Engineer: How does an antibody grip a patch where glutamates and lysines crowd around a few hydrophobic side chains? That is the problem at this site on anthranilate phosphoribosyltransferase from Nitrososphaerota.

The target sequence, possibly one domain, is: MTDAYVMLNCELGAEAEIVEKLKELEQVVDVFETIGTHDMLVKLQAENFEKIREIVSWNIQKLDKVRSTATLIKKDN

The starting Fv, numbered sequentially along each chain, is: VH: EVQLVESGGGLVQPGGSLRLSCAASGFTLSKYYISWVRQAPGKGLEWVANIRMTLNDEYYLDSLKGRFTISRDNAKNSLYLQMNSLRAEDTAVYYCARAVFRGDSSFAPWGQGTLVTVSS VL: DIQMTQSPSSLSASVGDRVTITCRASQGIGDDLAWYQQKPGKAPKLLLYAADTLQSGVPSRFSGSGSGTDFTLTISSLQPEDFATYYCQQNSPSQSTFGQGTKVEIK

Predicted starting complex, target first:
Amino acid sequence: MTDAYVMLNCELGAEAEIVEKLKELEQVVDVFETIGTHDMLVKLQAENFEKIREIVSWNIQKLDKVRSTATLIKKDN
Amino acid sequence: EVQLVESGGGLVQPGGSLRLSCAASGFTLSKYYISWVRQAPGKGLEWVANIRMTLNDEYYLDSLKGRFTISRDNAKNSLYLQMNSLRAEDTAVYYCARAVFRGDSSFAPWGQGTLVTVSS
Amino acid sequence: DIQMTQSPSSLSASVGDRVTITCRASQGIGDDLAWYQQKPGKAPKLLLYAADTLQSGVPSRFSGSGSGTDFTLTISSLQPEDFATYYCQQNSPSQSTFGQGTKVEIK
């Protein structure tokens, strides 16, 4: 299993609906709104790095009102 | 083989209480949204509740809030639907199922249901 | 509160027929729509989710389309095992509503 953290920015006011859509994904194991450079942080867990990239590309980045994402993979596991 | 099995149905008087169980085998229940869905005799399906233990999420049909609550037992890979202040209109077959919304899904199990009859 | 309205309530069809069932949401639901098949005395079986994604193990003669408020389930060539009741479902973590069902009967 591979852990990844996705920092996400969205349109103002879209946070609750995006959180709802993210929770629909079984690989989303935590999600919460943040203060700072990004609007929310998403923890993903999937079988490998390629699956993480698939989820981010097809299931997160394509969500309506998502403006940008940045993905961090946990090192040394 | 992935399975969900409901139990705990039976006959109960109006105003009474009953606790239903949903036990999973072949997969870890807490990772997924699990739905309770009911079907009155001869009627359609009605959503009751969703829970996903790992997100600490519980959602209920508005008309059932306060009367129905979900509890869980991770050690037994199970969850429970506590039904209080039961009424005749709560008579139904109660199913638990893995809710599937989007993404890849290799399985979507439903239990076979447990009958709850609320009658004097 | 979202209401889901299926059409028709019932239909009669022959093996080999193309069958179309529609579902309308009272407000926009994006693609948050699932389809189920239920036979008498059995639990429902998921056919499609996210409006048009076929569930694993479901025959390719089943297909879905639509977005927003209007959705369609199509069975391209009806088989003997397809005589059942079909339900649409507006489906999200925080709330869900089923349509009233469509009974598909042998002609």
């Amino acid at each position: 299993m591979t852990d990844a953290y996705v920092m996400l920015n969205c349109e103002l006011g879209a946070e609750a609906e995006i959180v709802e859509k993210l929770k629909e994904l079984e690989q989303v194991v935590d999600v919460f709104e943040t203060i700072g450079t990004h609007d929310m942080l998403v923890k993903l867990q999937a079988e490998n790095f390629e699956k993480i990239r698939e989820i981010v590309s097809w299931n997160i980045q394509k969500l309506d009102k998502v403006r940008s994402t940045a993905t961090l993979i946990k090192k040394d596991n | 083989e992935v399975q969900l099995v409901e139990s705990g149905g039976g006959l109960v008087q109006p105003g009474g209480s009953l606790r239903l169980s949903c036990a999973a085998s072949g997969f870890t229940l807490s990772k997924y949204y699990i739905s309770w869905v009911r079907q009155a005799p001869g009627k359609g399906l009605e959503w009751v509740a969703n829970i996903r233990m790992t997100l600490n999420d519980e959602y209920y049909l508005d008309s059932l809030k306060g009367r129905f609550t979900i509890s869980r037992d991770n050690a037994k890979n199970s969850l429970y639907l506590q039904m209080n202040s039961l009424r005749a209109e709560d008579t139904a077959v109660y199913y638990c199922a893995r809710a599937v919304f989007r993404g890849d899904s290799s399985f979507a199990p439903w239990g076979q249901g447990t009958l709850v009859t609320v009658s004097s | 509160d979202i209401q889901m309205t299926q059409s028709p309530s019932s239909l009669s069809a022959s093996v080999g027929d193309r069958v179309t069932i529609t579902c309308r949401a009272s407000q926009g639901i994006g693609d948050d729509l699932a389809w189920y098949q239920q036979k008498p005395g059995k639990a429902p079986k998921l056919l499609l989710y996210a409006a048009d994604t076929l569930q694993s193990g479901v025959p390719s003669r089943f297909s879905g389309s639509g977005s927003g408020t209007d959705f369609t389930l199509t069975i391209s060539s009806l088989q003997p095992e397809d005589f059942a009741t079909y339900y649409c479902q507006q489906n999200s973590p925080s709330q869900s509503t089923f349509g009233q069902g469509t009974k598909v009967e042998i002609k």

Analyst: All structures and effects here come from computation, with none measured experimentally. Each variant is compared with the parent sequence, the best design so far.

Engineer: What happens with heavy-chain Thr28→Asp, Ser30→Asn and Lys31→Asn?

Analyst: Predicted binding is essentially unchanged, so the parent stays. None of these CDR-H1 positions has a steady contact beforehand, and afterwards only Asn31 grazes target Glu26.

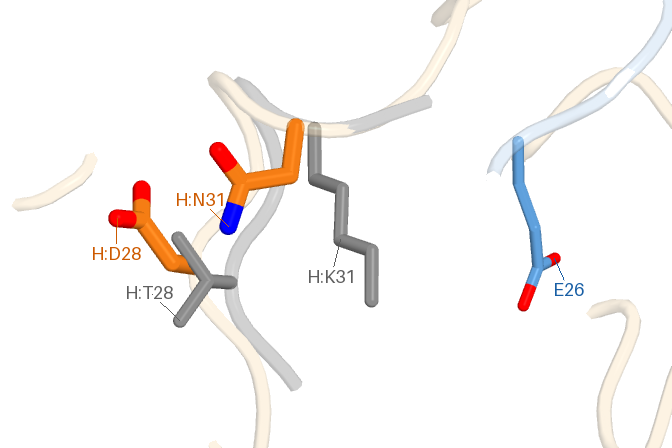
Heavy-chain Lys31→Asn and Thr28→Asp with target Glu26; old side chains are gray, new ones orange and target residues blue. Here and below, any dashes link polar atoms that lie close in one sampled model; only those that persist from model to model count as bonds in the text.

Engineer: And heavy-chain Arg102→Asn, Gly103→Asn and Asp104→Pro with light-chain Ser94→Pro?

Analyst: That ranks far lower. In the parent, Arg102 and Asp104 form salt bridges with target Glu24 and Lys51, and Ser94 hydrogen-bonds to target Glu20 through backbone and side chain. Proline cannot donate hydrogen bonds, which may contribute, but the variant has no reliable pose to inspect.

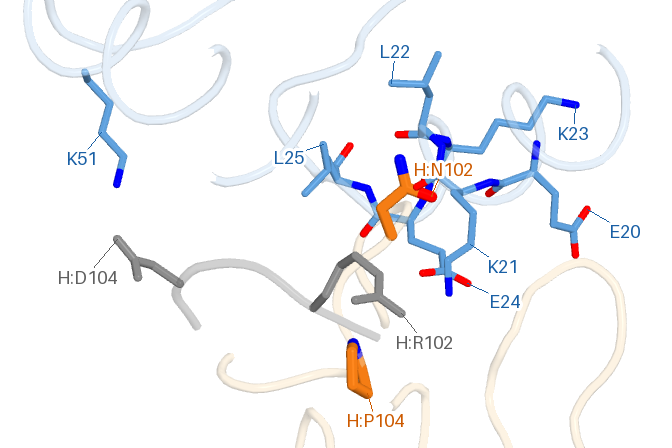
Heavy-chain Arg102→Asn and Asp104→Pro on the parent's pose, with target Glu24, Leu25 and Lys51.

Engineer: What about heavy-chain Phe101→Tyr and Asp104→Leu with light-chain Asp32→Asn and Pro93→Leu?

Analyst: The modelled interface deteriorates sharply, leaving the placement uncertain. The parent's Phe101 and Pro93 both rest against target Glu24, while Asp104 and Asp32 pair with target Lys51 and Lys21. Packing and charge change together, so their effects cannot be separated.

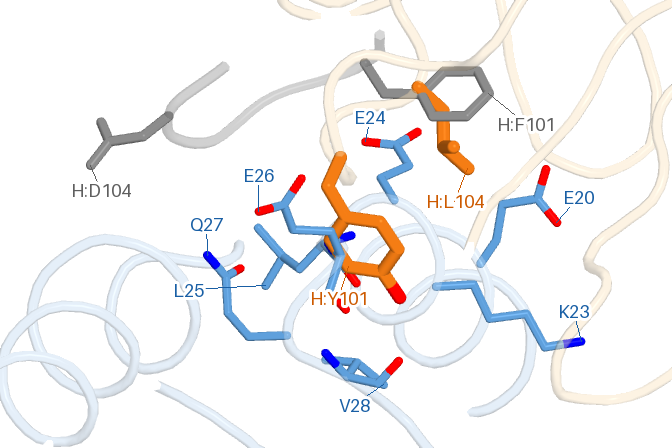
Heavy-chain Phe101→Tyr and Asp104→Leu on the parent's pose, with target Glu24, Leu25 and Glu26.

Engineer: Heavy-chain Tyr33→Trp with light-chain Pro93→Ile and Ser96→Gly?

Analyst: Predicted binding is greatly reduced, with no dependable pose. Tyr33 originally lies against target Lys23, and Pro93 against target Glu20 and Glu24; Ser96 has no steady contact. The larger side chains may not fit, or CDR-L3 may lose its shape.

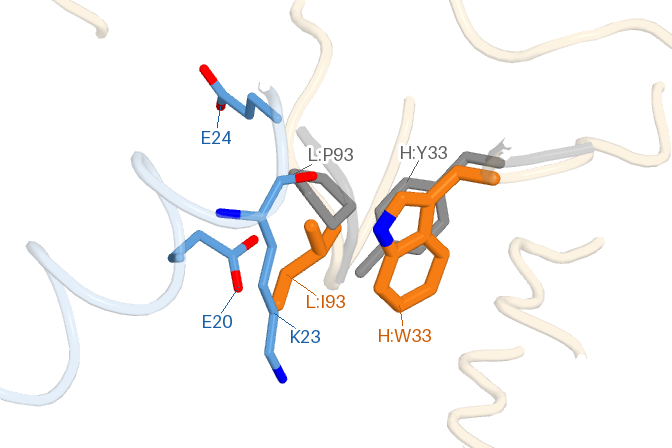
Light-chain Pro93→Ile and heavy-chain Tyr33→Trp on the parent's pose, with target Glu20, Lys23 and Glu24.

Engineer: What does heavy-chain Ser106→Gly do alone?

Analyst: The predicted effect is strongly negative, and the binder's position becomes unclear. Contacts don't explain it, since Ser106 has no lasting target partner. Glycine might make CDR-H3 too flexible.

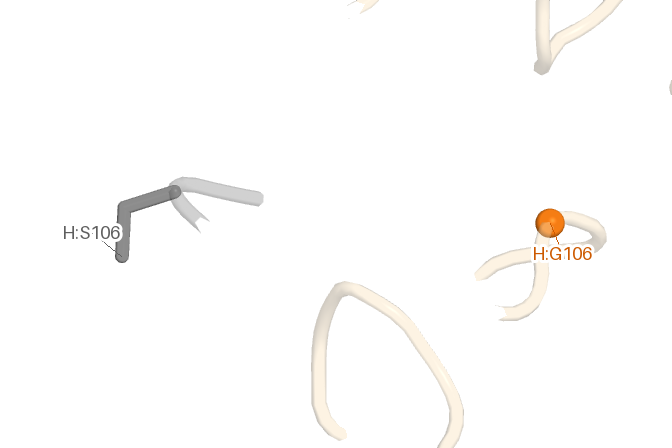
Heavy-chain Ser106→Gly on the parent's pose.

Engineer: Heavy-chain Tyr33→Phe, Leu55→Phe and Arg102→Ser, plus light-chain Asp31→Leu?

Analyst: The modelled interaction gets much weaker. In the parent, Tyr33 and Leu55 meet target Lys23, Arg102 pairs with target Glu24, and Asp31 brushes target Lys21. With no trustworthy new pose, no single change can be blamed.

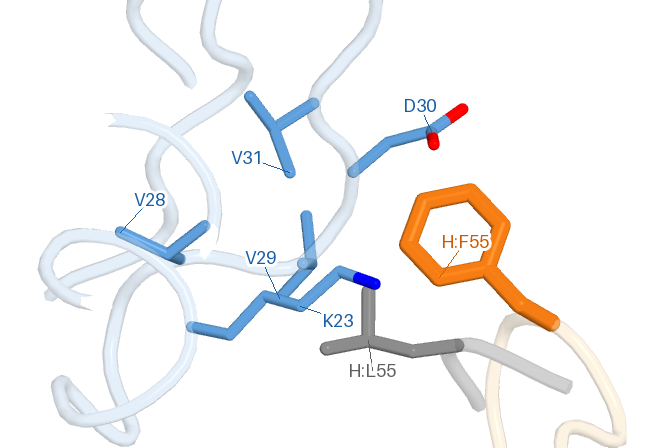
Heavy-chain Leu55→Phe on the parent's pose, with target Lys23 and Val29.

Engineer: How about heavy-chain Gly103→His?

Analyst: Predicted binding is improved, and this becomes the parent sequence. Glycine scarcely reaches target Leu25, whereas histidine packs against it. That apparently outweighs losing heavy-chain Arg102's packing on the same leucine and heavy-chain Asp104's salt bridge to target Lys51.

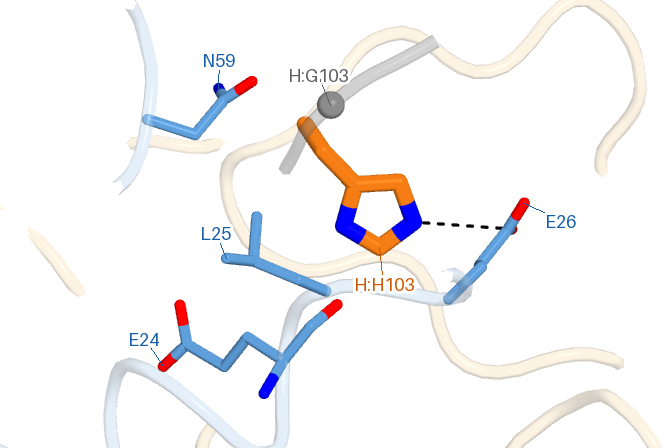
Heavy-chain Gly103→His with target Glu24, Leu25, Glu26 and Asn59.

Engineer: And heavy-chain Tyr59→Trp?

Analyst: It ranks far lower and cannot be placed reliably. In this parent, Tyr59 hydrogen-bonds to target Lys23. Tryptophan lacks the hydroxyl, though its bulk may be the greater problem.

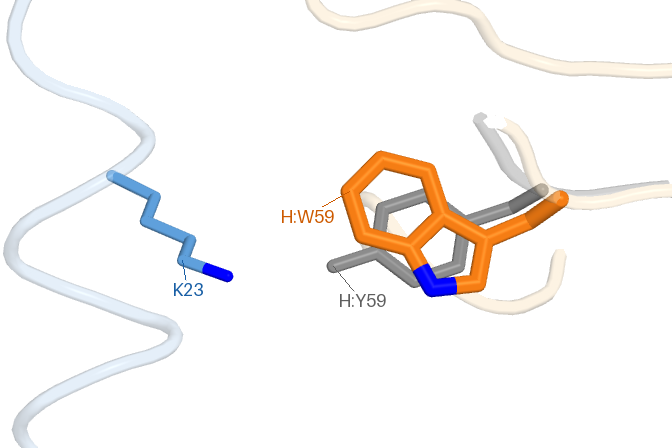
Heavy-chain Tyr59→Trp on the parent's pose, with target Lys23.

Engineer: Heavy-chain Leu55→His?

Analyst: The modelled interface deteriorates severely, and no convincing pose emerges. Leucine nestles against target Lys23 and Val29. A polar ring probably suits the valine and the lysine's hydrocarbon stem less well.

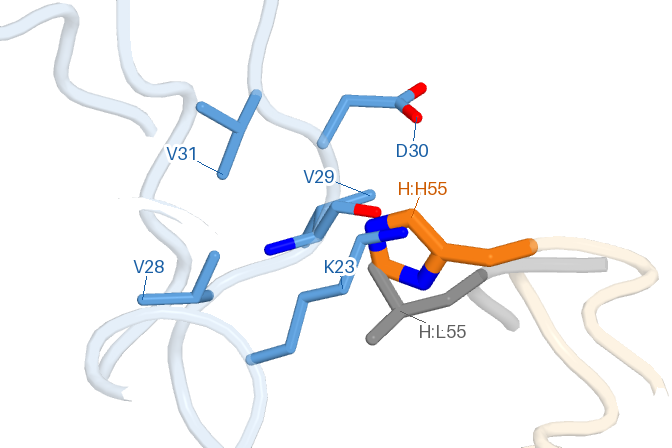
Heavy-chain Leu55→His with target Lys23, Val29 and Asp30.

Engineer: What of heavy-chain Arg52→Asn, Asp57→Gly, Tyr59→Phe and His103→Arg?

Analyst: Predicted binding is sharply reduced, with the geometry unresolved. The parent's Arg52 hydrogen-bonds to the backbone of target Lys23, Leu25, Glu26 and Val28, a span asparagine is unlikely to cover. The groups through which Asp57 and Tyr59 bond to target Lys23 also go, as does the ring against target Leu25, so the cause may be shared.

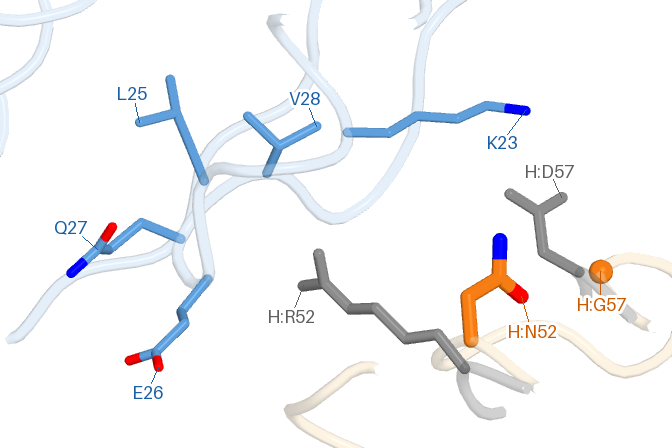
Heavy-chain Arg52→Asn and Asp57→Gly on the parent's pose, with target Lys23, Leu25, Glu26 and Val28.

Engineer: How does heavy-chain Ser106→Gly fare with His103 present?

Analyst: Again the predicted effect is strongly negative, and the pose doubtful. Ser106 still has no steady target contact, which suggests a role in supporting the loop.

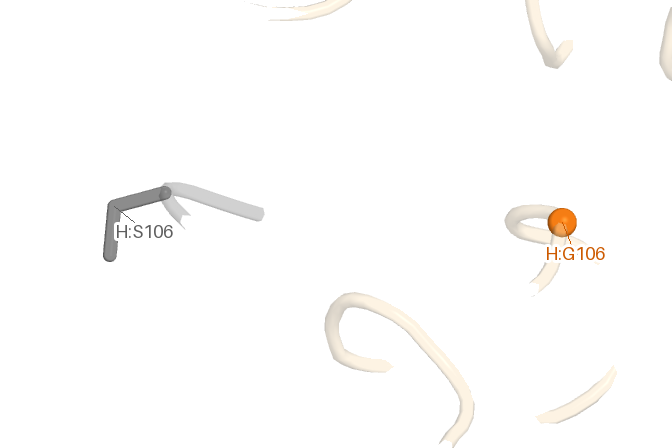
Heavy-chain Ser106→Gly on the pose of the His103 parent.

Engineer: And heavy-chain Lys31→Asn by itself?

Analyst: The modelled interaction gets weaker. Both residues only skim target Glu26, so contacts offer little explanation. The same change was part of a neutral variant earlier, so context may matter.

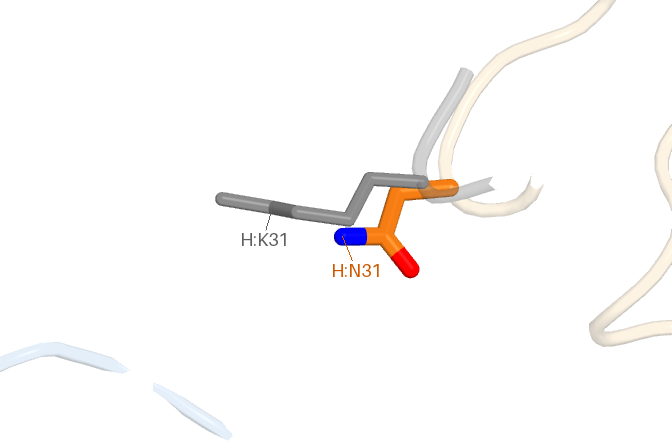
Close-up of heavy-chain Lys31→Asn.

Engineer: Heavy-chain Asp104→Ser and Phe107→Asp with light-chain Gly30→Ser?

Analyst: The modelled interface improves, and all three are carried forward. None of these positions has a steady contact in the parent, and afterwards only Ser104 brushes target Glu26. Elsewhere, heavy-chain Ser105 gains backbone and side-chain hydrogen bonds to that glutamate, and light-chain Pro93 gains packing against target Lys23. Removing a nearby negative charge may let the loop approach Glu26, but no change is isolated.

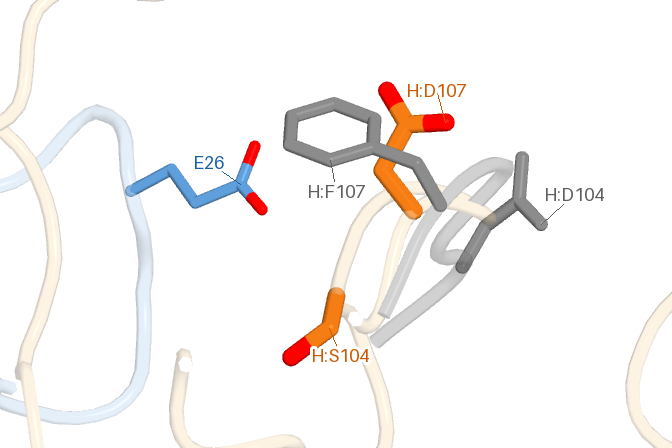
Heavy-chain Asp104→Ser and Phe107→Asp with target Glu26, the old binder overlaid on the new pose.

Engineer: What about heavy-chain Thr54→Leu with light-chain Pro93→His and Ser94→Arg?

Analyst: This variant ranks lower. Leu54 packs against target Val29, which threonine hardly reaches, and His93 hydrogen-bonds to target Glu20 and Glu24. Arg94 trades serine's hydrogen bonds to Glu20 for a salt bridge. However, target Lys23 loses its contacts with light-chain position 93 and heavy-chain Tyr33 and Tyr59, which may outweigh the gains.

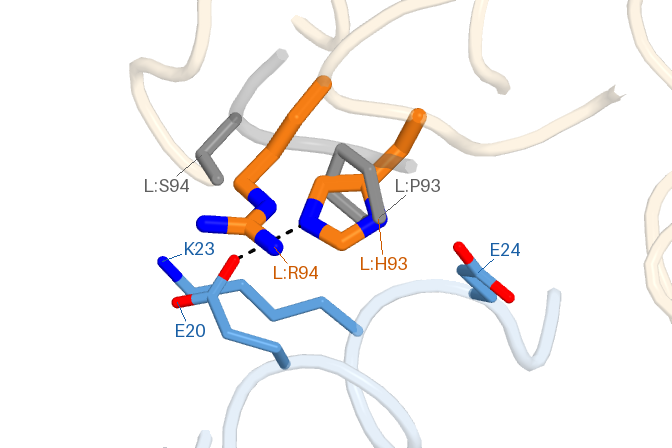
Light-chain Pro93→His and Ser94→Arg with target Glu20, Lys23 and Glu24.

Engineer: Heavy-chain Thr54→Ile, Tyr59→Asn and Ser104→Thr with light-chain Asp32→Ser?

Analyst: The modelled interaction gets stronger, making this the parent sequence. Ile54 packs against target Val29, and heavy-chain Leu55 now also meets target Asp30. Asn59 gives up the hydrogen bond to target Lys23, while Thr104, like serine, grazes target Glu26. Ser32 loses a salt bridge to target Lys21 but removes a negative charge beside target Glu24. Added packing and reduced repulsion plausibly share the credit.

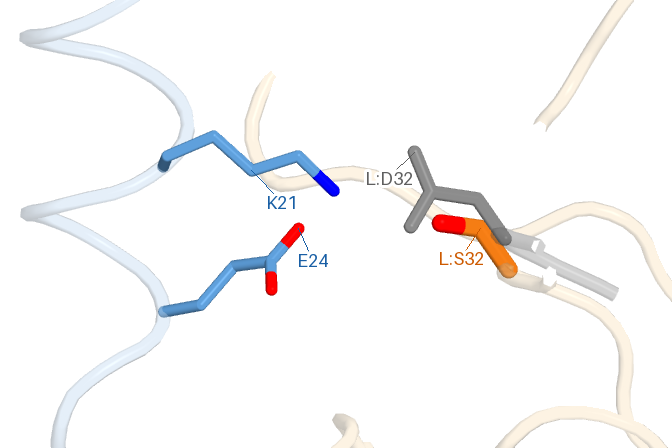
Light-chain Asp32→Ser with target Lys21 and Glu24.

Engineer: And heavy-chain Asp57→Tyr and Thr104→Lys with light-chain Pro93→Ile?

Analyst: Predicted binding is greatly reduced, with no credible pose. Tyrosine cannot keep Asp57's salt bridge to target Lys23, and isoleucine may disturb Pro93's fit against target Glu20, Lys23 and Glu24. Thr104 makes little contact, but its replacement could also contribute.

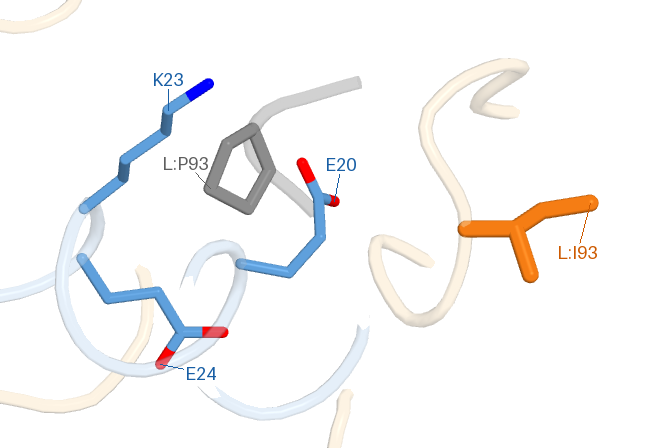
Light-chain Pro93→Ile on the parent's pose, with target Glu20, Lys23 and Glu24.

Engineer: Which design comes out best overall?

Analyst: The one carrying heavy-chain Thr54→Ile, Tyr59→Asn, Gly103→His, Asp104→Thr and Phe107→Asp, with light-chain Gly30→Ser and Asp32→Ser. It ranks far higher than the start, and its interface is confidently predicted.

Its sequence is: VH: EVQLVESGGGLVQPGGSLRLSCAASGFTLSKYYISWVRQAPGKGLEWVANIRMILNDENYLDSLKGRFTISRDNAKNSLYLQMNSLRAEDTAVYYCARAVFRHTSSDAPWGQGTLVTVSS VL: DIQMTQSPSSLSASVGDRVTITCRASQGISDSLAWYQQKPGKAPKLLLYAADTLQSGVPSRFSGSGSGTDFTLTISSLQPEDFATYYCQQNSPSQSTFGQGTKVEIK

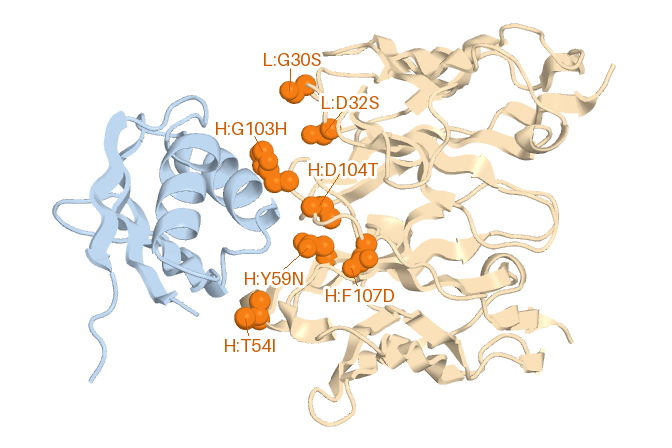
The final complex, with the target pale blue, the binder pale orange and side chains that differ from the start as orange spheres.

Engineer: So what does this target want from a binder?

Analyst: The predictions favor a retained polar core with added packing around it. Heavy-chain Arg52 bonds to the target backbone, while heavy-chain Tyr33, Leu55 and acidic Asp57 surround target Lys23 together with light-chain Pro93. Heavy-chain Tyr32 and Phe101 lay aromatic rings against target Glu26 and Glu24. Small hydrogen-bond donors, light-chain Ser94 and heavy-chain Ser105, serve target Glu20 and Glu26.

The clearest predicted gain is histidine at heavy-chain 103, against target Leu25 and, in the final design, target Asn59. Isoleucine at heavy-chain 54 and small neutral residues at heavy-chain 104 and light-chain 32 are favored too, though only seen in combinations.

The predictions disfavor heavy-chain histidine at 55, tryptophan at 59 and glycine at 106, and less strongly asparagine alone at 31. Every variant replacing heavy-chain Arg102 or light-chain Pro93 or Ser94 also ranks lower, although each carries other changes.